# A minibinder interface on a plasmid stabilization protein

The starting design was a 64-residue helical minibinder that sat across the strands and loops of its target, a plasmid stabilization protein.

Target sequence: MTDQPWAVRLSPQAAKMLTELPEHAKETVRDVLDIAVRSPWGWPQWNTGDPEGEDVRAASVGQLSVIYVINRFTRNLSVLDVIWIG

Starting binder: SHDRQVDLYIEVHLNMVRRQKKNGTSREAIEAAAARVVRFLKEAGVSEEKIRGFTAEVEAILAQ

Structure prediction before any mutation:
Amino acid sequence: MTDQPWAVRLSPQAAKMLTELPEHAKETVRDVLDIAVRSPWGWPQWNTGDPEGEDVRAASVGQLSVIYVINRFTRNLSVLDVIWIG
Amino acid sequence: SHDRQVDLYIEVHLNMVRRQKKNGTSREAIEAAAARVVRFLKEAGVSEEKIRGFTAEVEAILAQ
Repeated sequence: MTDQPWAVRLSPQAAKMLTELPEHAKETVRDVLDIAVRSPWGWPQWNTGDPEGEDVRAASVGQLSVIYVINRFTRNLSVLDVIWIG
Repeated sequence: SHDRQVDLYIEVHLNMVRRQKKNGTSREAIEAAAARVVRFLKEAGVSEEKIRGFTAEVEAILAQ
């Protein structure tokens, strides 16, 4: 129980966006989330002005950003958005 | 839509500037990071108006 890995869940909109990305952007999303499951709070907080937002993280690489919420109870990272401006 | 994606991307990076300032990152380092974001926006074909809006918001944060 204490050693369970973090699981990733994708919102419907994040999943849709992922299917639309070019292959190299998909690979970047995978790399970002691989880091996140090993260190959920390693990516910066999305909005430091939100006192309840410690568990909402924003991982940005180049033209890609991934927004996820850490659920400590279920040990899930819930990906809310995949943002691609390219 | 691409405009929605651009607006969210800008919001993420403005929040990063706010975090960097709160954490004591130097003005020079914040400006260098913001310049990289401007390059990404330009490469994505984002309007000069939105890019100027981004840089204006960065300067407003740094002036606080």

Helix 1 made most of the contacts. Its His2, Gln5, Val6, Leu8 and Tyr9 gathered around target Ile83 to Ile85, while its Glu11, Val12 and Asn15 lay against target Trp46. From helix 2, Phe40 covered the target's Gly62–Gln63 loop and Ala44 met target Ile85.

Structures and outcomes alike were computed rather than measured, with each effect drawn from a comparison of predicted interfaces. Every step made substitutions in the best design so far and was judged against that binder.

## Helix 1 beside target Ile83 and Trp84

Step 1, p.Gln5Leu/p.Lys22Gln, ranked far lower than the start. Binder Gln5 had rested on target Ile83 and hydrogen-bonded to the Trp84 backbone, whereas binder Lys22 only grazed target Thr48. The variant could not be placed reliably. Leucine's side chain cannot form that hydrogen bond, which made position 5 the likelier cause.

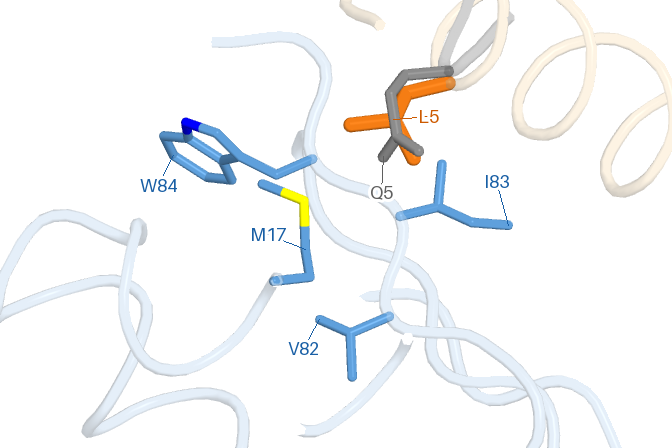
Binder p.Gln5Leu is overlaid on the earlier pose, with the old side chain gray, the new one orange, and target Met17, Val82, Ile83 and Trp84 blue. These views use one predicted model apiece and draw its polar contacts as dashes; the text counts only contacts that most of the models share.

With p.Gln5Met/p.Glu11Phe/p.Ala44Leu, step 2 was predicted to bind far worse, and no dependable pose emerged. Methionine kept roughly glutamine's length without its amide, while the other substitutions added bulk beside target Trp46 and Ile85. Any of the three could have contributed.

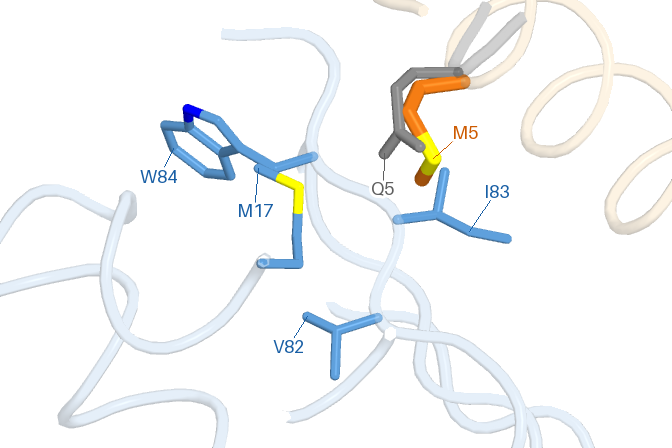
Binder p.Gln5Met is superimposed on the earlier pose near target Ile83 and Trp84.

Step 3 combined p.Gln5Ala/p.Glu11Met/p.Glu43Thr, and predicted binding was sharply reduced. Glu43, on binder helix 2, had hardly reached target Gln63, so removing the binder's Gln5 amide seemed a better explanation. With the new pose uncertain, a role for methionine beside target Trp46 also remained possible.

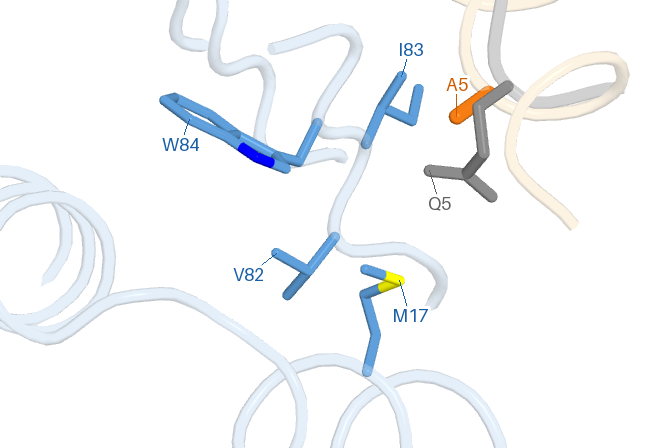
An overlay on the earlier pose shows binder p.Gln5Ala by target Val82, Ile83 and Trp84.

## The target loops around Gly62 and Trp46

In step 4, p.Lys22Ala/p.Phe40Lys was expected to hurt binding badly. Binder Phe40 had lain against target Gly62 and Gln63, with its backbone hydrogen-bonded to the latter. A flexible, charged lysine may have covered this loop poorly, though there was no trustworthy pose to confirm it.

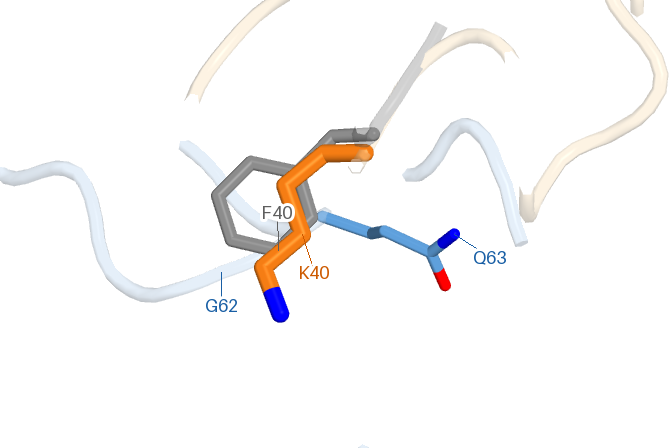
Binder p.Phe40Lys appears with target Gly62 and Gln63.

Step 5, p.Glu11Gln/p.Arg19Ser, ranked higher, and both substitutions were carried forward. On helix 1, Glu11 had leaned on target Trp46, and Arg19 on target Pro44 and Thr48. Their replacements only brushed Trp46 and Thr48, respectively, so the contacts did not explain the gain. Shedding charged groups may have lowered the cost of displacing water there.

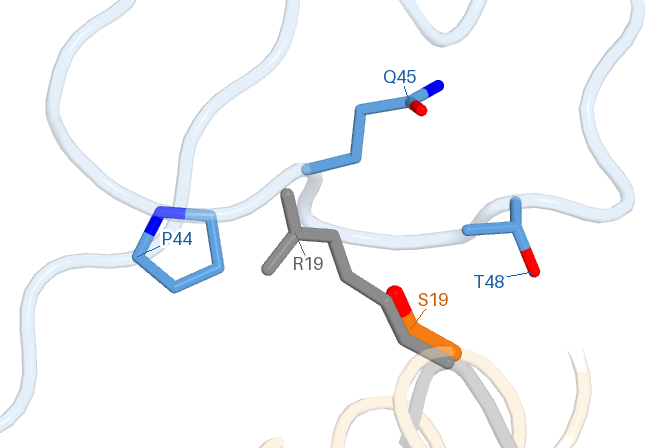
Binder p.Arg19Ser is shown beside target Pro44, Gln45 and Thr48.

## The target patch at Ile83 and Ile85

Step 6 introduced p.Gln5Val/p.Leu8Phe, which was predicted to impair binding severely. Both original binder residues had touched target Ile83, and the variant found no convincing placement. Valine lacks an amide for the target's Trp84 backbone and tends to disfavor helices, while phenylalanine may have crowded the strand.

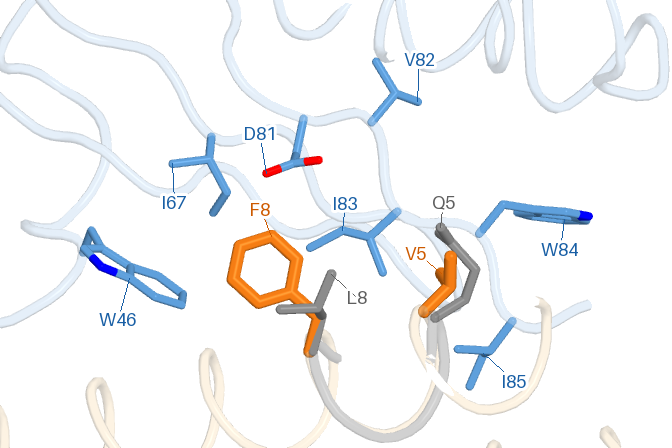
Binder p.Gln5Val/p.Leu8Phe is mapped onto the earlier pose near target Trp46, Asp81, Ile83 and Trp84.

For p.Tyr9Phe/p.Ala44Ile in step 7, predicted binding was greatly reduced. Binder Tyr9 had hydrogen-bonded to the backbone of target Gly62 while nestling among Gly62, Gln63, Ile83 and Ile85. Phenylalanine removed its hydroxyl, and isoleucine enlarged the binder's small Ala44 beside target Ile85. Either might explain why the pose became uncertain.

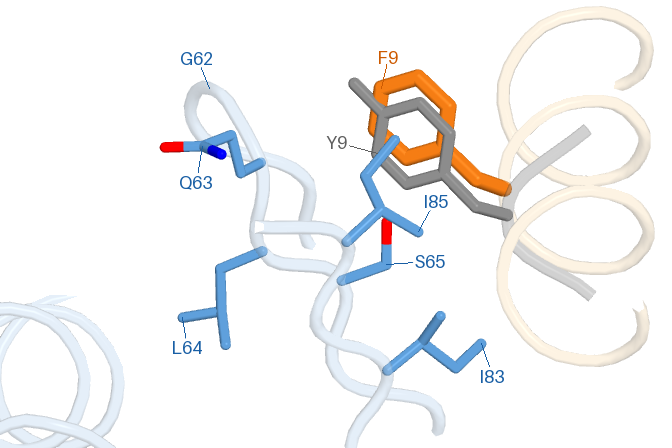
Binder p.Tyr9Phe is drawn among target Gly62, Gln63, Ile83 and Ile85.

Step 8, p.Gln5Asn/p.Tyr9Met, ranked far lower and gave no reliable complex. Asparagine retained an amide but was one carbon shorter, perhaps too short to reach the backbone of target Trp84. Methionine offered neither tyrosine's ring nor its hydroxyl for target Gly62.

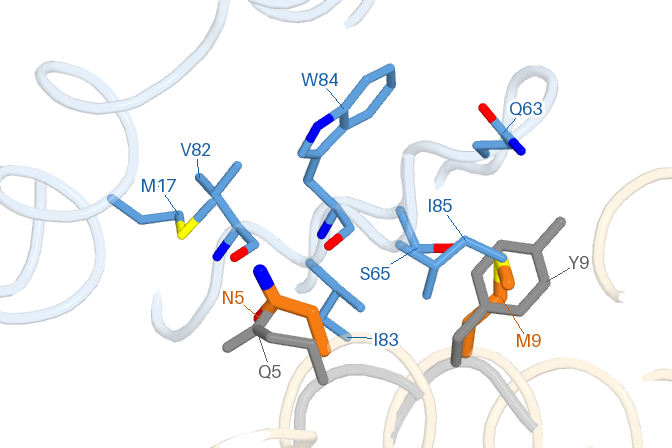
Binder p.Gln5Asn/p.Tyr9Met is overlaid on the earlier pose beside target Gln63, Ile83, Trp84 and Ile85.

The pair in step 9, p.Tyr9Val/p.Glu43Lys, was predicted to bind much worse. Its placement was unresolved, but valine was probably too small to span the target's Gly62 loop and isoleucines as tyrosine had. The charge reversal at binder position 43 could not be assessed separately.

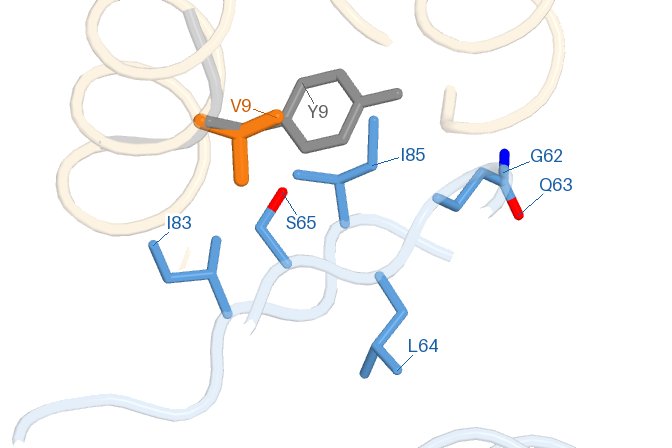
Binder p.Tyr9Val is set on the earlier pose among target Gly62, Gln63, Ile83 and Ile85.

Step 10 made p.Gln5Val/p.Leu8Asn/p.Glu43Ser and was expected to hurt binding greatly. No credible pose resulted. Besides giving up the amide that bonded to target Trp84, the binder now offered target Ile83 a short polar residue in place of leucine, probably a poor match for that hydrophobic surface.

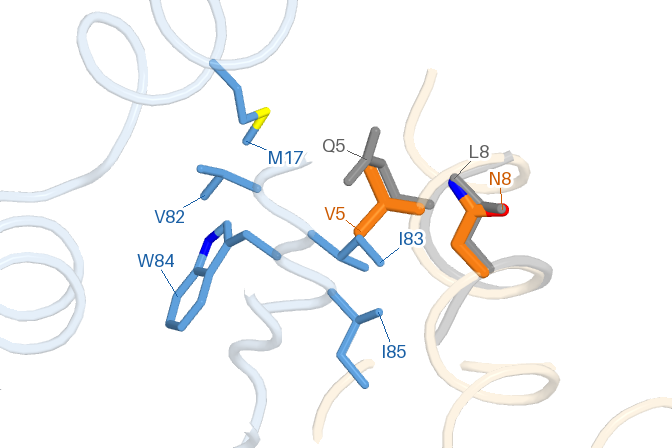
Binder p.Gln5Val/p.Leu8Asn is superimposed on the earlier pose by target Ile83, Trp84 and Ile85.

## Target Ala58 to Gln63 and the Asp81 strand

In step 11, p.His13Gln/p.Phe40Asn/p.Glu43Asp was predicted to improve binding, and all three were kept. His13 on binder helix 1 had only skimmed target Ser60 and Ser65, whereas Gln13 hydrogen-bonded to Ser60. Binder Asn40 preserved phenylalanine's loop contacts and added a hydrogen bond to the backbone of target Gly62. Binder Asp43 stayed at the fringe of target Gln63.

Elsewhere, binder Gln11 settled against target Trp46 and binder Met16 against target Ala58 and Ser60, while binder Tyr9 lost its packing against target Gly62 but kept the hydrogen bond. The new amides plausibly suited this polar region, although neither was tested alone.

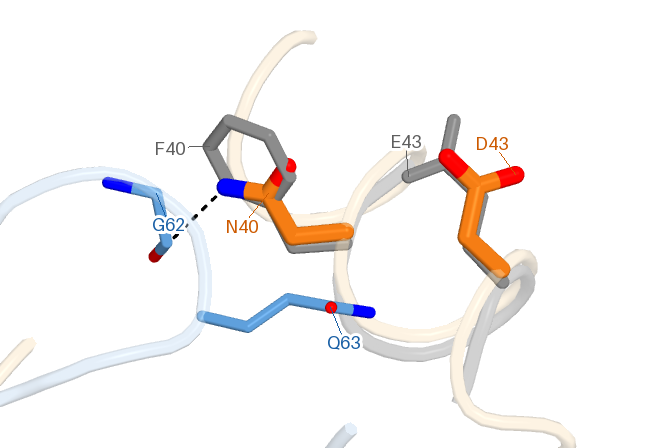
Binder p.Phe40Asn/p.Glu43Asp is shown next to target Gly62 and Gln63.

Step 12, p.Leu8Phe/p.Ala44Trp, ranked far lower. The original binder residues had rested on target Ile83 and Ile85, respectively, and the variant could not be positioned with confidence. Aromatic rings can suit hydrophobic surfaces, but one or both may have been too bulky here.

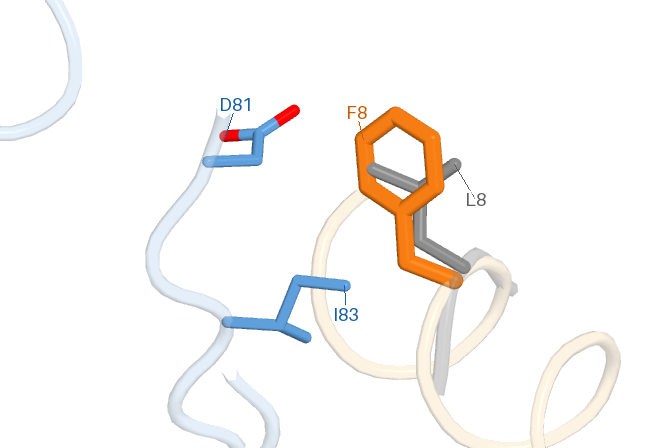
Binder p.Leu8Phe appears beside target Asp81 and Ile83.

With p.Leu8Arg/p.Met16His in step 13, predicted binding was improved, and this became the best design so far. Binder Arg8 maintained leucine's contact with target Ile83 and added a salt bridge to target Asp81. Arginine can do both because a flexible hydrocarbon stem carries its charged tip.

Further along helix 1, Met16 had contacted target Ala58 and Ser60. His16 instead lay against target Pro44 and Ala58 and hydrogen-bonded to the Ala58 backbone. Each substitution thus joined packing to a polar interaction, and either or both could have produced the gain.

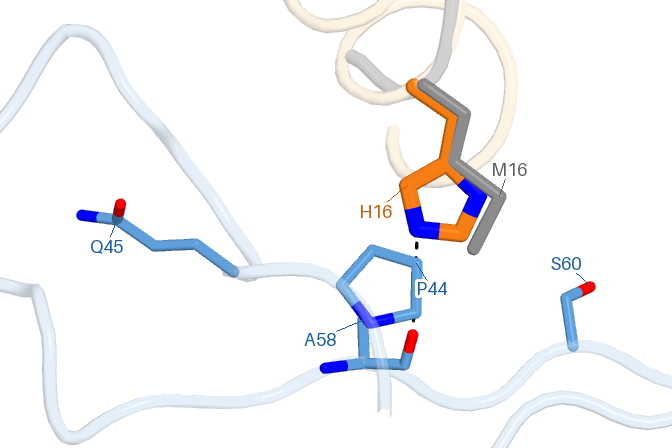
Binder p.Met16His is drawn with target Pro44, Gln45, Ala58 and Ser60.

## Between target Gln63 and the C-terminus

Step 14 brought p.Tyr9Ser/p.Lys22Ser/p.Asp43Tyr and was predicted to bind far worse. Binder Ser9 still touched target Ile85 but lacked tyrosine's bond to Gly62 and contact with Gln63. Binder Gln5 also lost its bond to target Trp84, and binder Asn40 lost its bond to target Gly62 and its packing against Gln63. Binder positions 22 and 43 remained marginal, suggesting that Tyr9 had helped seat both helices.

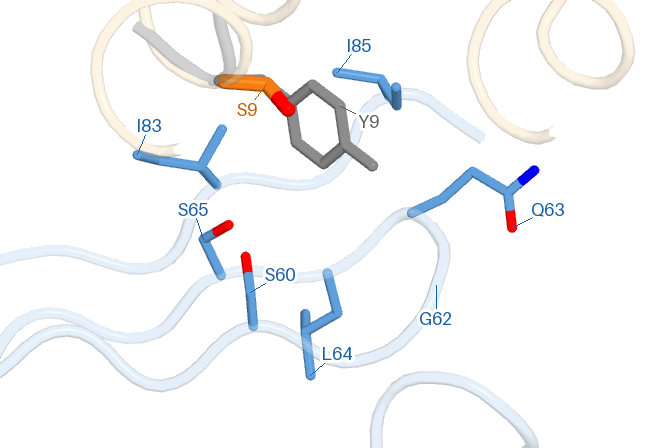
Binder p.Tyr9Ser is shown among target Gly62, Gln63, Ile83 and Ile85.

In step 15, p.Gln5Phe/p.Gln13Gly was predicted to impair binding heavily. The binder's glutamines had hydrogen-bonded to target Trp84 and Ser60, respectively, and neither replacement had a side chain able to do so. Glycine may also have loosened helix 1, but the pose was too uncertain to interpret.

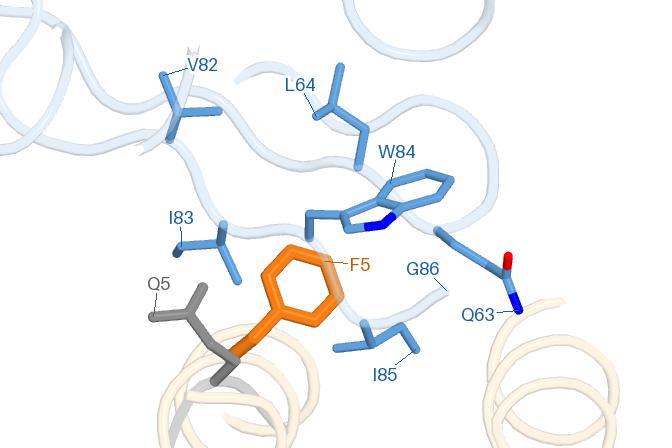
Binder p.Gln5Phe is placed on the earlier pose near target Gln63, Ile83, Trp84 and Ile85.

Step 16, p.Tyr9Phe/p.Ala44His, ranked much lower. Binder Phe9 contacted target Gln63, Ile83 and Ile85 without tyrosine's bond to Gly62. Binder His44 exchanged alanine's contact with target Ile85 for contacts with Gln63 and Gly86, including a hydrogen bond to Gln63. Meanwhile, binder Asn40 lost its hold on target Gly62, and binder His2 stopped packing against target Ile85. The new bond apparently did not compensate.

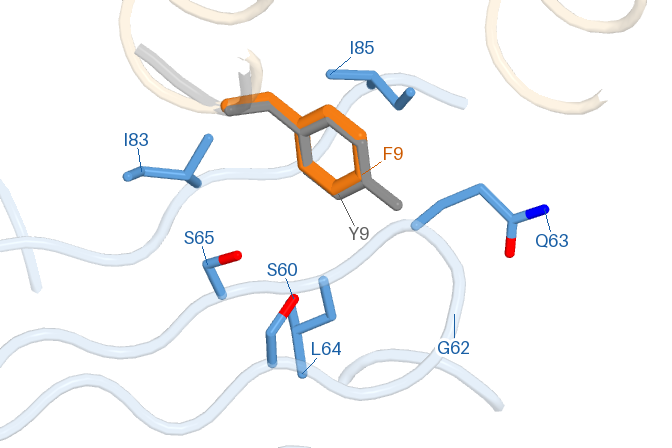
Binder p.Tyr9Phe appears with target Gly62, Gln63, Ile83 and Ile85.

Step 17 paired p.Lys22His/p.Ala44Tyr, and predicted binding was strongly reduced. Binder His22 made no stable contact where lysine had grazed target Thr48. Binder Tyr44 reached target Gly86 as well as Ile85, but binder His2 and Val6 lost their contacts with Ile85, including the His2 hydrogen bond. The large ring may have displaced the start of helix 1.

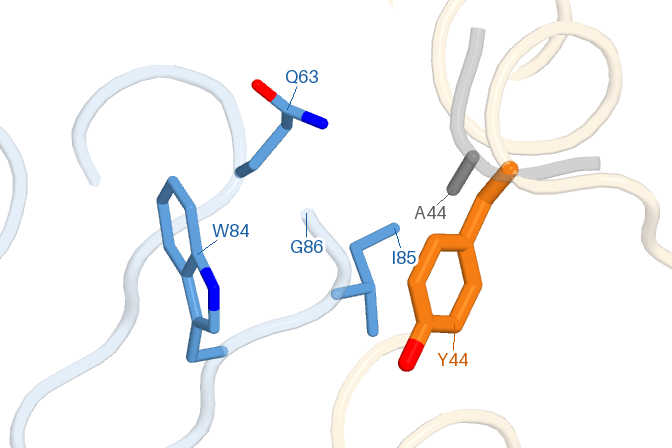
Binder p.Ala44Tyr is drawn beside target Gln63, Trp84, Ile85 and Gly86.

## The whole interface

The overall best design came from step 13 and carried p.Leu8Arg/p.Glu11Gln/p.His13Gln/p.Met16His/p.Arg19Ser/p.Phe40Asn/p.Glu43Asp. It ranked far higher than the start, and its interface was predicted with confidence.

Final binder: SHDRQVDRYIQVQLNHVRSQKKNGTSREAIEAAAARVVRNLKDAGVSEEKIRGFTAEVEAILAQ

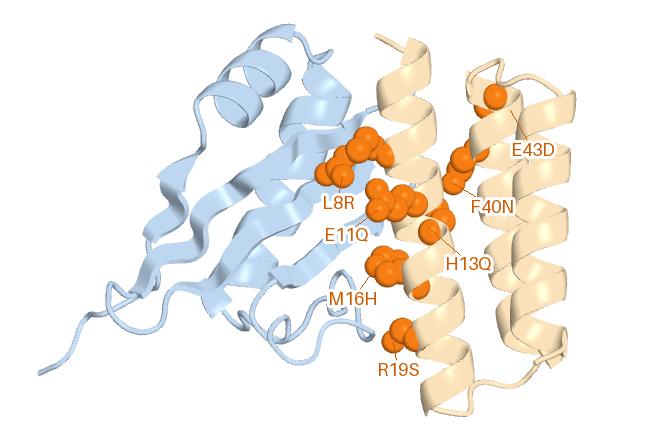
The final complex shows the target in pale blue and the binder in pale orange, with side chains that differ from the start as orange spheres.

The predictions favored a binder that covered target Ile83, Ile85 and Trp46 while hydrogen-bonding to nearby backbone. That meant glutamine at binder position 5 for target Trp84, tyrosine at 9 for target Gly62, and a small alanine at 44 beside target Ile85. Every variant altering one of these ranked far lower, though always with other substitutions present. Binder His2 and Val6 also held target Ile85, and binder Val12 and Asn15 met target Trp46, but these were never varied.

Around that core, the predictions favored polar side chains with a partner in reach: arginine at binder position 8 for target Asp81, glutamine at 13 for target Ser60, histidine at 16 for target Ala58, and asparagine at 40 for target Gly62. These were gained in groups, as were the neutral residues at binder positions 11 and 19, so individual credit remained uncertain. The predictions disfavored combinations that removed or shortened the hydrogen-bonding side chains at binder positions 5 and 9, enlarged 44, put phenylalanine or asparagine at 8, or placed lysine at 40.